# Nanobody design review: a Micromonosporaceae CAP-Gly domain-containing protein

The target is a CAP-Gly domain-containing protein from Micromonosporaceae.

Target sequence: MDRDDADRYPYRDRDLERVRPSELRVGDLVAHAGPAGSRMYCGDPVTFVAWAGFDPTWNCDTYRVEYRARWGEGYFVNPDRMHVYRVKTASEA

Starting nanobody, numbered sequentially along the chain: QVQLQESGGGLVQAGGSLRLSCTASGRTFSIYNMGWFRQAPGKEREFVATVDWLGGSTDYADSVKGRFTISRDNAKNTVYLQMNSLKPEDTAVYYCAALVYGYYGGSQSLQYWGQGTQVTVSS

Computed backbone of the complex, before any changes:
């Protein structure tokens, strides 16, 4: 029974929009992949975004993004050239 | 973990074209952003191009915009770099990279690198 996966990972490709890490705002739902190959996603609320320094290899700024996931608090630090996805809202279409 | 193997490098005349490929093996390719980087003799490794894990978003270093195109084929676990209008300053070892997106536990570094493939552009 895959009902728990559908409840935990309710979003699909069409529900996501591309953003740079610097474009995330507190309250955005940053997307994370579910089971490998499933193309199912959860949305984890962003709780903090800040500049985290310049990366000379990527030749761009990096951003620390903190979020709240089902398992607890998480974060990533990504170059701004590396797009991430957030869950669309109707007002942003 | 993932293993990456580049191919398609070689010697080409200025103005020519070359297509690099990078094939991934191991765990799910479709969850990685992919990138190409290069390192010329005596220089630091530098960003060339990246494509997101859905294949919808790309970015390029200013020095290659309009000449290079990154693409990916998730069914083949492969990322490509089409290089057109090559110049001698494009001479470098080109590295494929797989970038873990999302839940990292704090890592800023790239997760996986290929061995590199040499591209030499003669004048």

All structures and effects described here are computational predictions of the interface, not measurements.

## CDR3 and the target's A31 and V84

Mutant 1 makes V100L+Y101F in CDR3 of the starting nanobody. V100 has no stable contact, while Y101 hydrogen-bonds to the backbone of target A31 and rests against target V84. Predicted affinity is essentially unchanged, so the starting design remains the current lead. F101 keeps the V84 contact, but the A31 bond disappears, as does one from binder G106 to target Y75. The tyrosine hydroxyl appears dispensable.

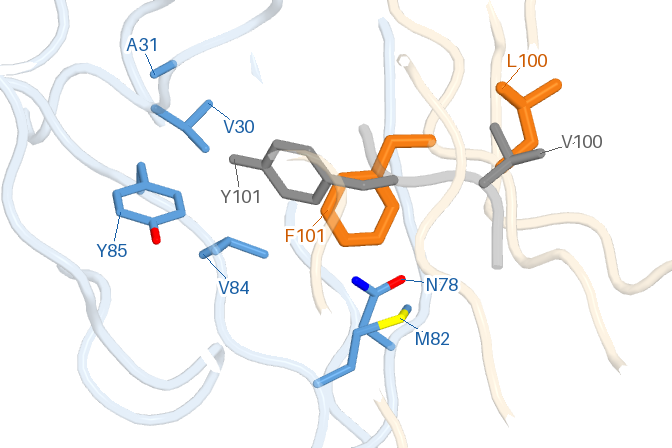
V100L+Y101F near target A31, M82 and V84, with old side chains gray, new ones orange and target residues blue. These views use one predicted model apiece and draw its polar contacts as dashes; the text counts only contacts that most of the models share.

## CDR2, the target's arginines and the surface around Y85

Mutant 2 is W53E+L99Y. Binder W53 lies against target Y41 and Y85, and L99 against target W58 and M82. The pair is predicted to destabilize the complex. Y99 retains both partners, whereas E53 holds neither, suggesting that a small, charged carboxylate cannot replace the broad indole against two tyrosines.

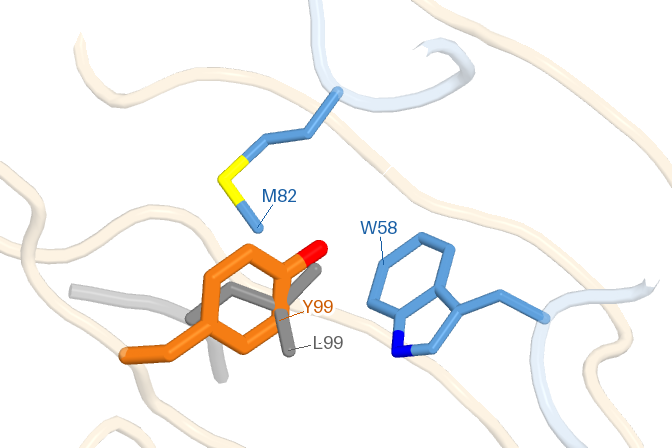
L99Y beside target W58 and M82.

Mutant 3 combines L54P+S57D+D59Y+G105T. Binder L54 contacts target Y85, S57 meets target R18 and hydrogen-bonds to H83, D59 forms salt bridges with target R20 and R81, and G105 grazes target Y75. Predicted affinity falls sharply, and no reliable binding geometry emerges. Losing the D59 charge or constraining CDR2 with proline could each contribute.

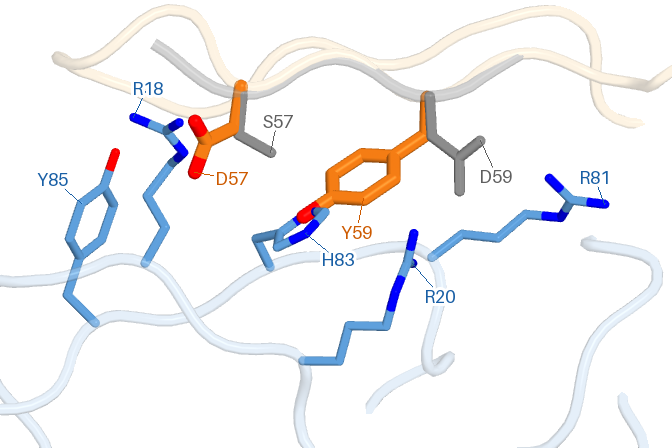
D59Y and S57D, overlaid on the earlier pose, near target R18, R20 and R81.

In mutant 4, S30I+I31L+G56R+S57D, two loops change. S30 has no lasting partner, I31 brushes target A33, the G56 backbone hydrogen-bonds to target R18, and S57 contacts target R18 and H83. Predicted affinity falls. The nanobody's placement is uncertain, though a new arginine beside target R18 could cause repulsion.

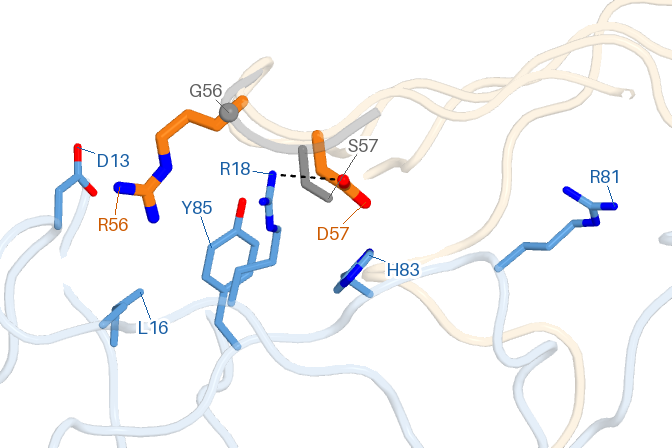
G56R and S57D with target R18, R81 and H83.

Mutant 5, S57R+D59K, replaces the serine facing target R18 and H83 and the aspartate paired with target R20 and R81. These changes are predicted to destabilize the complex severely. No trustworthy pose results, but electrostatics offers a likely reason: two positive side chains now face an arginine-rich surface.

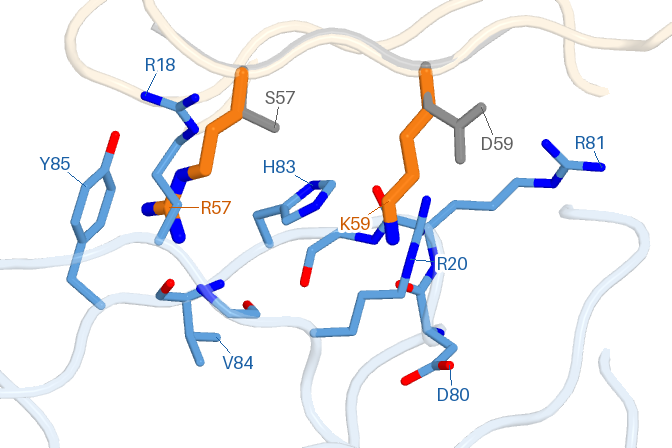
S57R+D59K superimposed on the earlier pose, beside target R18, R20, R81 and H83.

Mutant 6 carries I31L+D52N+L54V+G106L. I31 grazes target A33, D52 and L54 both touch target Y85, with D52 also hydrogen-bonding to it, and the G106 backbone bonds to target Y75. Predicted affinity falls steeply, and the new contacts cannot be assigned. Neutralizing D52 and shortening L54 may loosen the fit around Y85, though neither is tested alone.

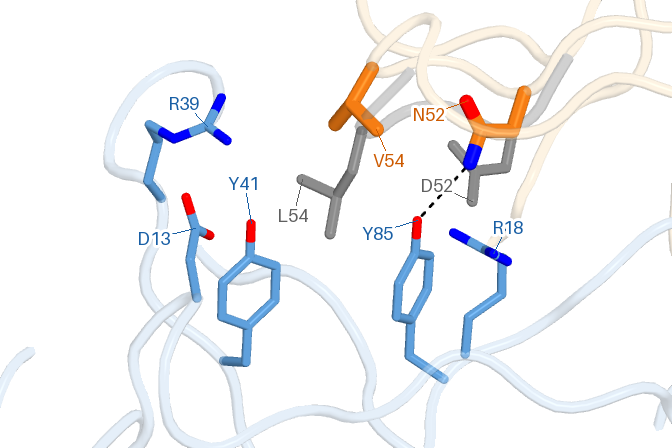
D52N and L54V near target D13, R18 and Y85.

Mutant 7 is D52N+G102A+Y103N+G106D. D52 and G106 hydrogen-bond to target Y85 and Y75 respectively, while G102 and Y103 lightly touch an aromatic patch that includes target H32 and Y67. The combination is predicted to destabilize the complex. Without a dependable pose, the cause remains open; replacing two glycines may restrict the shapes CDR3 can adopt.

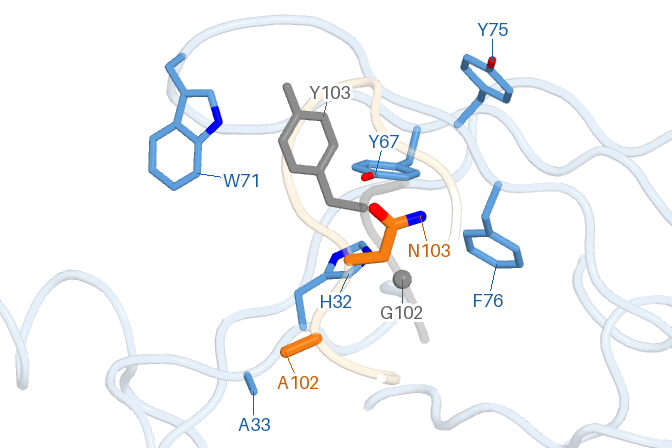
G102A and Y103N by target H32, Y67, W71 and F76.

Mutant 8 introduces D52S+L54S+L99A+Y101R. The first two positions contact target Y85, L99 sits on target W58 and M82, and Y101 engages target A31 and V84. Predicted affinity falls a long way, with no well-defined docking. Three side chains shrink and a ring gives way to a charge, probably stripping packing from both loops at once.

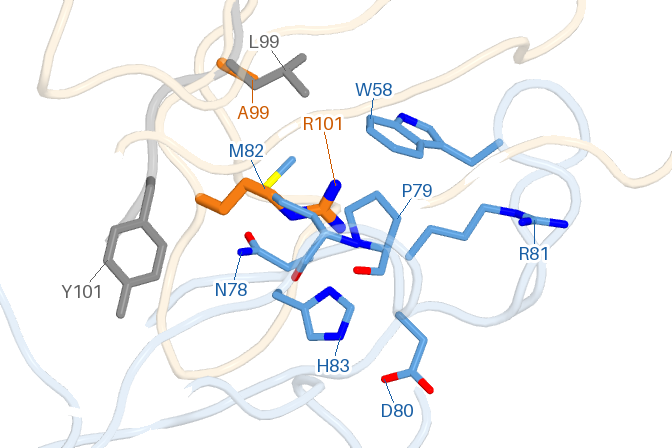
L99A and Y101R placed on the earlier pose, near target W58, N78 and M82.

Mutant 9 pairs S57D+Q111V. S57 touches target R18 and hydrogen-bonds to target H83, while Q111 has no persistent contact. Predicted affinity rises, and both changes enter the current lead.

D57 forms a salt bridge with target R18. The nanobody shifts, bringing its D52 against R18 and its L54 against target D13 and L16. It gives up the contact between its N33 and target M82, along with the backbone bonds from G56 and G106. Because V111 still has no steady partner, the charge pair is the likelier source of the gain. S57D also appears in mutants 3 and 4, where accompanying changes may have masked a benefit.

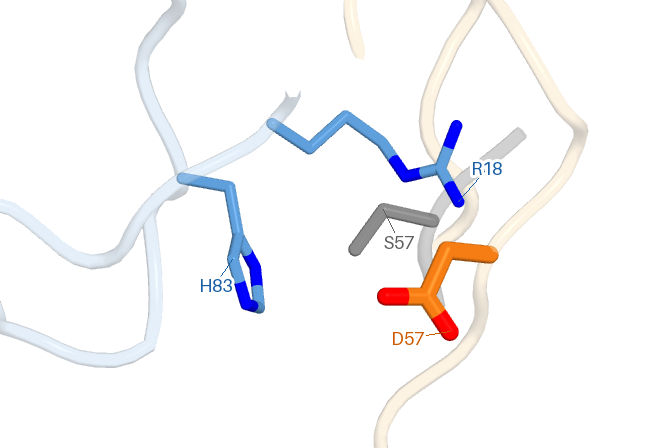
S57D beside target R18 and H83.

Mutant 10 applies L54G+Y104G to the current lead, in which L54 contacts target D13, L16 and Y85, and Y104 contacts target Y9 and A33. The changes are predicted to destabilize the complex greatly, and the binding mode becomes uncertain. Glycine removes both side chains and adds flexibility, plausibly costing both buried surface and loop order.

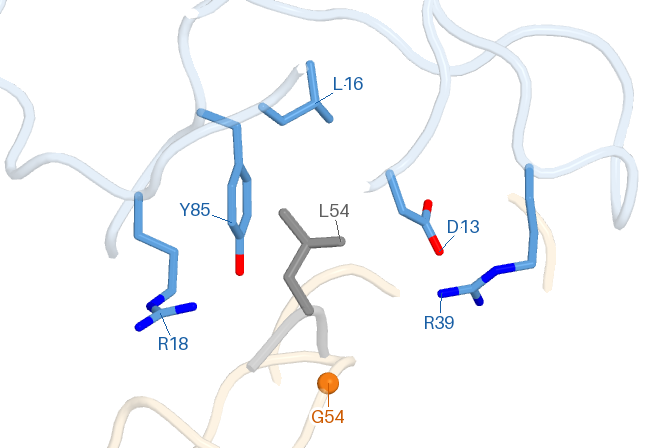
L54G overlaid on the earlier pose, among target D13, L16 and Y85.

Mutant 11, L54N+D57A, alters the same leucine and the aspartate paired with target R18. Predicted affinity falls sharply. In a shifted pose, N54 only skims target D13, R39 and Y85, A57 touches target R18 and H83 without a salt bridge, and binder Y101 leaves target V84. Hydrophobic packing and charge pairing are lost together, so both probably contribute.

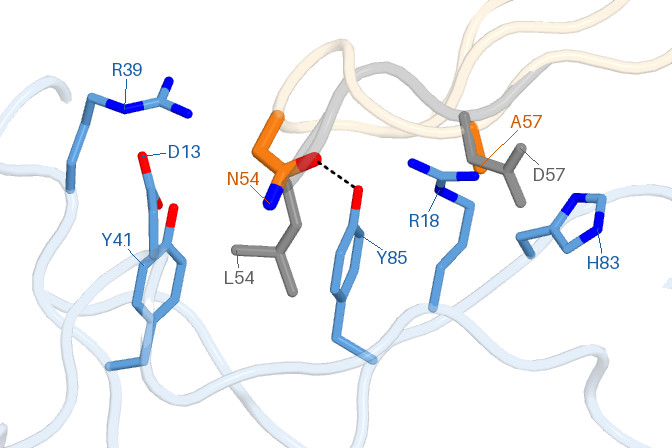
L54N+D57A near target R18, H83 and Y85, with the old binder overlaid on the new pose.

Mutant 12 is D57S+Y101F. D57 pairs with target R18, while Y101 bonds to the backbone of target A31 and lies against H32, F76 and V84. Here predicted affinity falls. S57 offers R18 a hydrogen bond in place of the salt bridge, F101 contacts target V84 and Y85, and binder T50 loses target W58. Since mutant 1 tolerates Y101F, the missing charge is the more plausible cause.

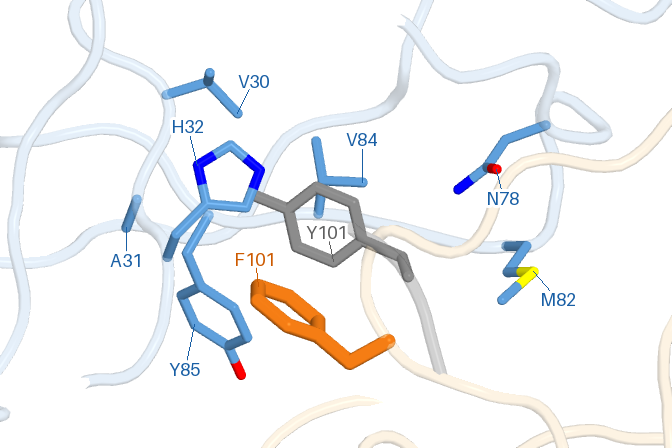
Y101F with target A31, H32, V84 and Y85.

## CDR3 along target Y75 to P79, and its CDR2 neighbors

Mutant 13 combines T28V+L54Y+Y104P+S109A. T28 brushes target A36 and G37, L54 sits among target D13, L16 and Y85, Y104 meets target Y9 and A33, and S109 hydrogen-bonds to target N78. The set is predicted to destabilize the complex strongly and yields no credible pose. Tyrosine may be too bulky at 54, and proline may distort CDR3.

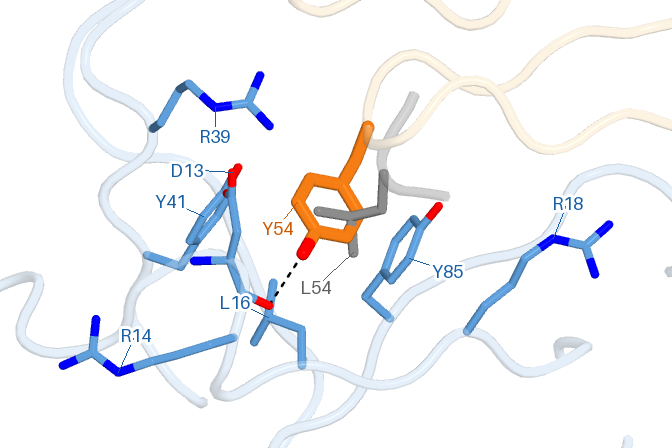
L54Y among target D13, L16, R39 and Y85.

Mutant 14 makes L99F+V100L+Y101F+S109N, all in CDR3. L99 contacts target W58 and M82, V100 grazes M82, Y101 engages target A31, H32, F76 and V84, and S109 bonds to target N78. Predicted affinity rises substantially, and all four changes are carried into the current lead.

F99 keeps only target M82, F101 rests on target H32 and A33, and neither L100 nor N109 has a stable partner. As the pose shifts, unchanged residues gain contacts: the G102 backbone bonds to target N78, and Y103 bonds to target H32 and lies against F76. Binder N33 loses its bond to target H83. The gain probably comes from reseating the loop. V100L+Y101F is neutral in mutant 1, which points to L99F, S109N or an interplay among the changes and the newer background.

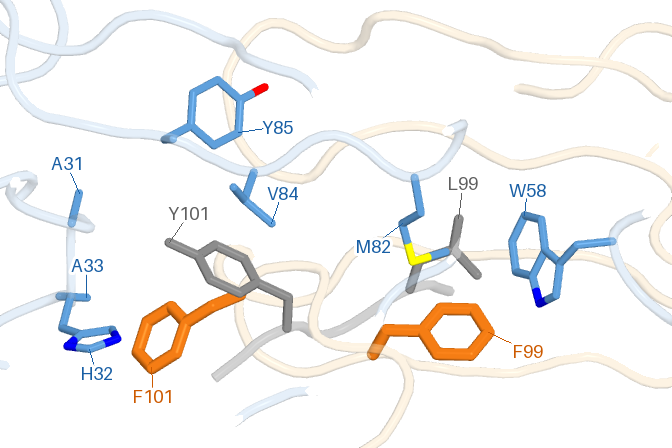
L99F and Y101F near target H32, A33, W58 and M82.

Mutant 15 is Y104R+G106A. In the current lead, Y104 lies against target W58, N78 and P79 and bonds to N78 through its backbone, while G106 skims target Y75 to V77. Predicted affinity falls steeply. R104 moves to target Y67, A69 and W71 and forms a salt bridge with target D44, while binder L54 loses target L16 and its backbone bond to Y85. The new charge pair apparently cannot repay the disruption across the interface.

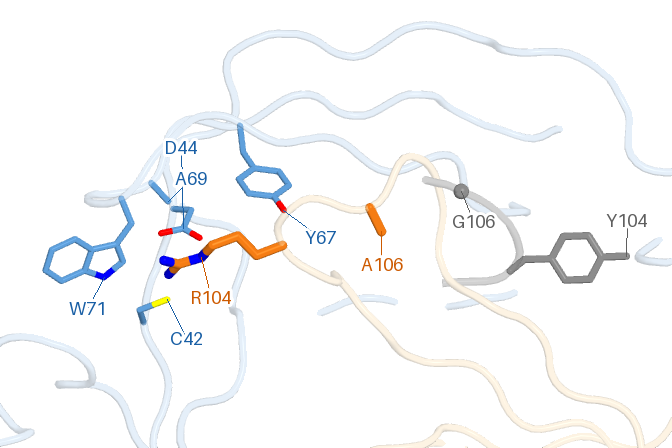
Y104R+G106A by target D44, Y67 and W71, with the old binder superimposed on the new pose.

Mutant 16 carries D52I+Y104F+G106R+L110P. D52 now forms a salt bridge with target R18 and a hydrogen bond with Y85, Y104 sits by target W58, N78 and P79, and G106 and L110 graze target Y75. The changes are predicted to destabilize the complex severely, leaving its geometry unresolved. The lost carboxylate or a strained CDR3 could be responsible, so little can be concluded about the conservative Y104F.

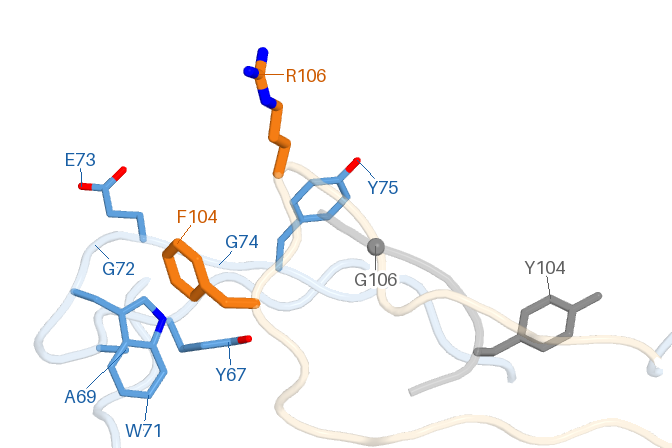
Y104F and G106R laid over the earlier pose, near target Y67, W71 and Y75.

Mutant 17 introduces D52S+L54I+Y104R+N109S. D52 holds target R18 and Y85, L54 contacts target D13, L16 and Y85, Y104 occupies the target's W58, N78 and P79 site, and N109 has no steady partner. Predicted affinity falls sharply. S52 retains only the Y85 bond, I54 contacts target Y41 and Y85, and R104 relocates to target A52, T62 and V77. Binder G102 and Y103 lose their hydrogen bonds. As in mutant 15, arginine leaves the tyrosine's site, suggesting that a ring helps position the loop.

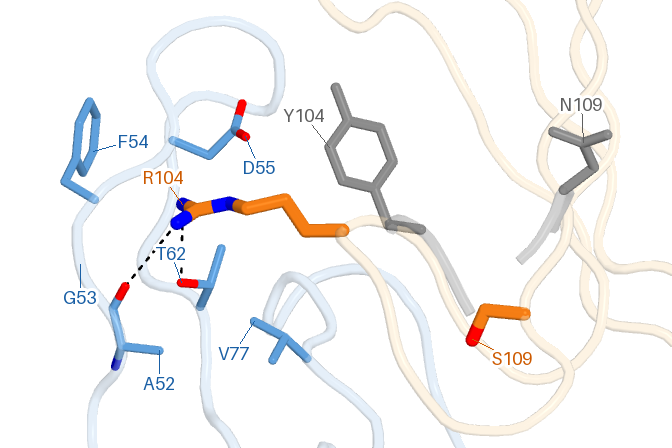
Y104R and N109S with target A52, T62 and V77, the old binder overlaid on the new pose.

Mutant 18 is D52M+L54N+G105M+S107I. Besides the two CDR2 residues at target Y85, it replaces G105 and S107, which make backbone-to-backbone hydrogen bonds with target V77 and Y75 respectively. It is predicted to destabilize the complex greatly. The nanobody shifts, M52, N54 and I107 make only glancing contacts, and M105 has no lasting one. A new bond from binder D57 to target Y85 seems too little to offset weakened anchors in both loops.

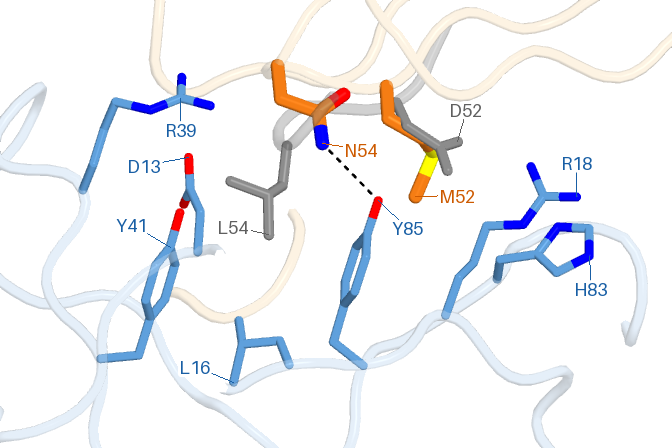
D52M and L54N near target R18, R39, H83 and Y85.

Mutant 19, F101I+G105I, changes the ring resting on target H32 and A33 and the glycine bonded to target V77. Predicted affinity falls far below that of the current lead. I101 moves to target M82 and V84, I105 disengages, and binder G102 and Y103 trade their bonds to target N78 and H32 for contacts with A33. A branched side chain at 105 may prevent close backbone pairing, although losing the ring could also matter.

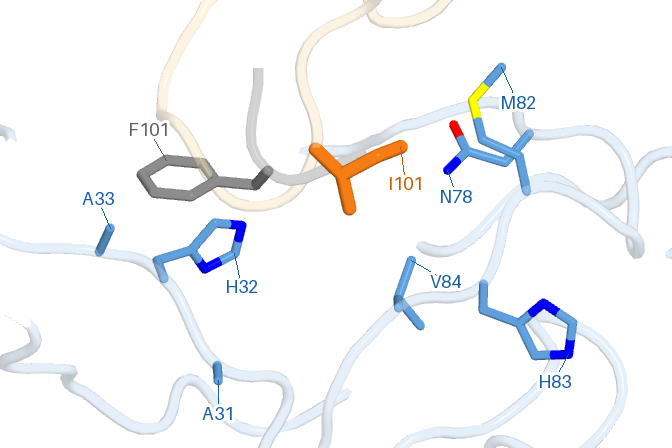
F101I among target H32, A33, M82 and V84.

## The whole interface

The best design is mutant 14, which carries S57D+L99F+V100L+Y101F+S109N+Q111V relative to the start. Its predicted affinity is far higher, and its interface is modelled with confidence.

Final sequence: QVQLQESGGGLVQAGGSLRLSCTASGRTFSIYNMGWFRQAPGKEREFVATVDWLGGDTDYADSVKGRFTISRDNAKNTVYLQMNSLKPEDTAVYYCAAFLFGYYGGSQNLVYWGQGTQVTVSS

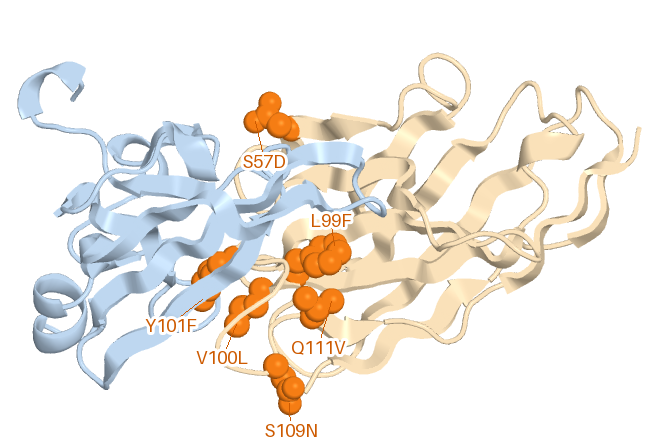
The final complex, with the target pale blue, the binder pale orange and side chains that differ from the start as orange spheres.

In CDR2, the predictions favor acidic side chains facing the target's arginines: D52 and D57 at target R18, and D59 at target R81. Beside them, they favor a large aromatic at 53 against target Y41 and Y85, and leucine at 54 against target D13, L16 and Y85. Every replacement of L54 accompanies a large predicted loss, though always with other changes. Binder F37, F47 and T50 cover target W58 and remain untested.

In CDR3, the favored arrangement places rings at 99, 101, 103 and 104: F99 on target M82, F101 and Y103 around target H32, and Y104 against target W58 and P79. Small residues at 102, 105 and 107 appear to let the backbone hydrogen-bond along target Y75 to N78.

The predictions argue against positive charge at binder positions 56, 57 and 59, removal of the CDR2 carboxylates, arginine at 104, proline in the contacting loops, and bulky side chains from 105 to 107.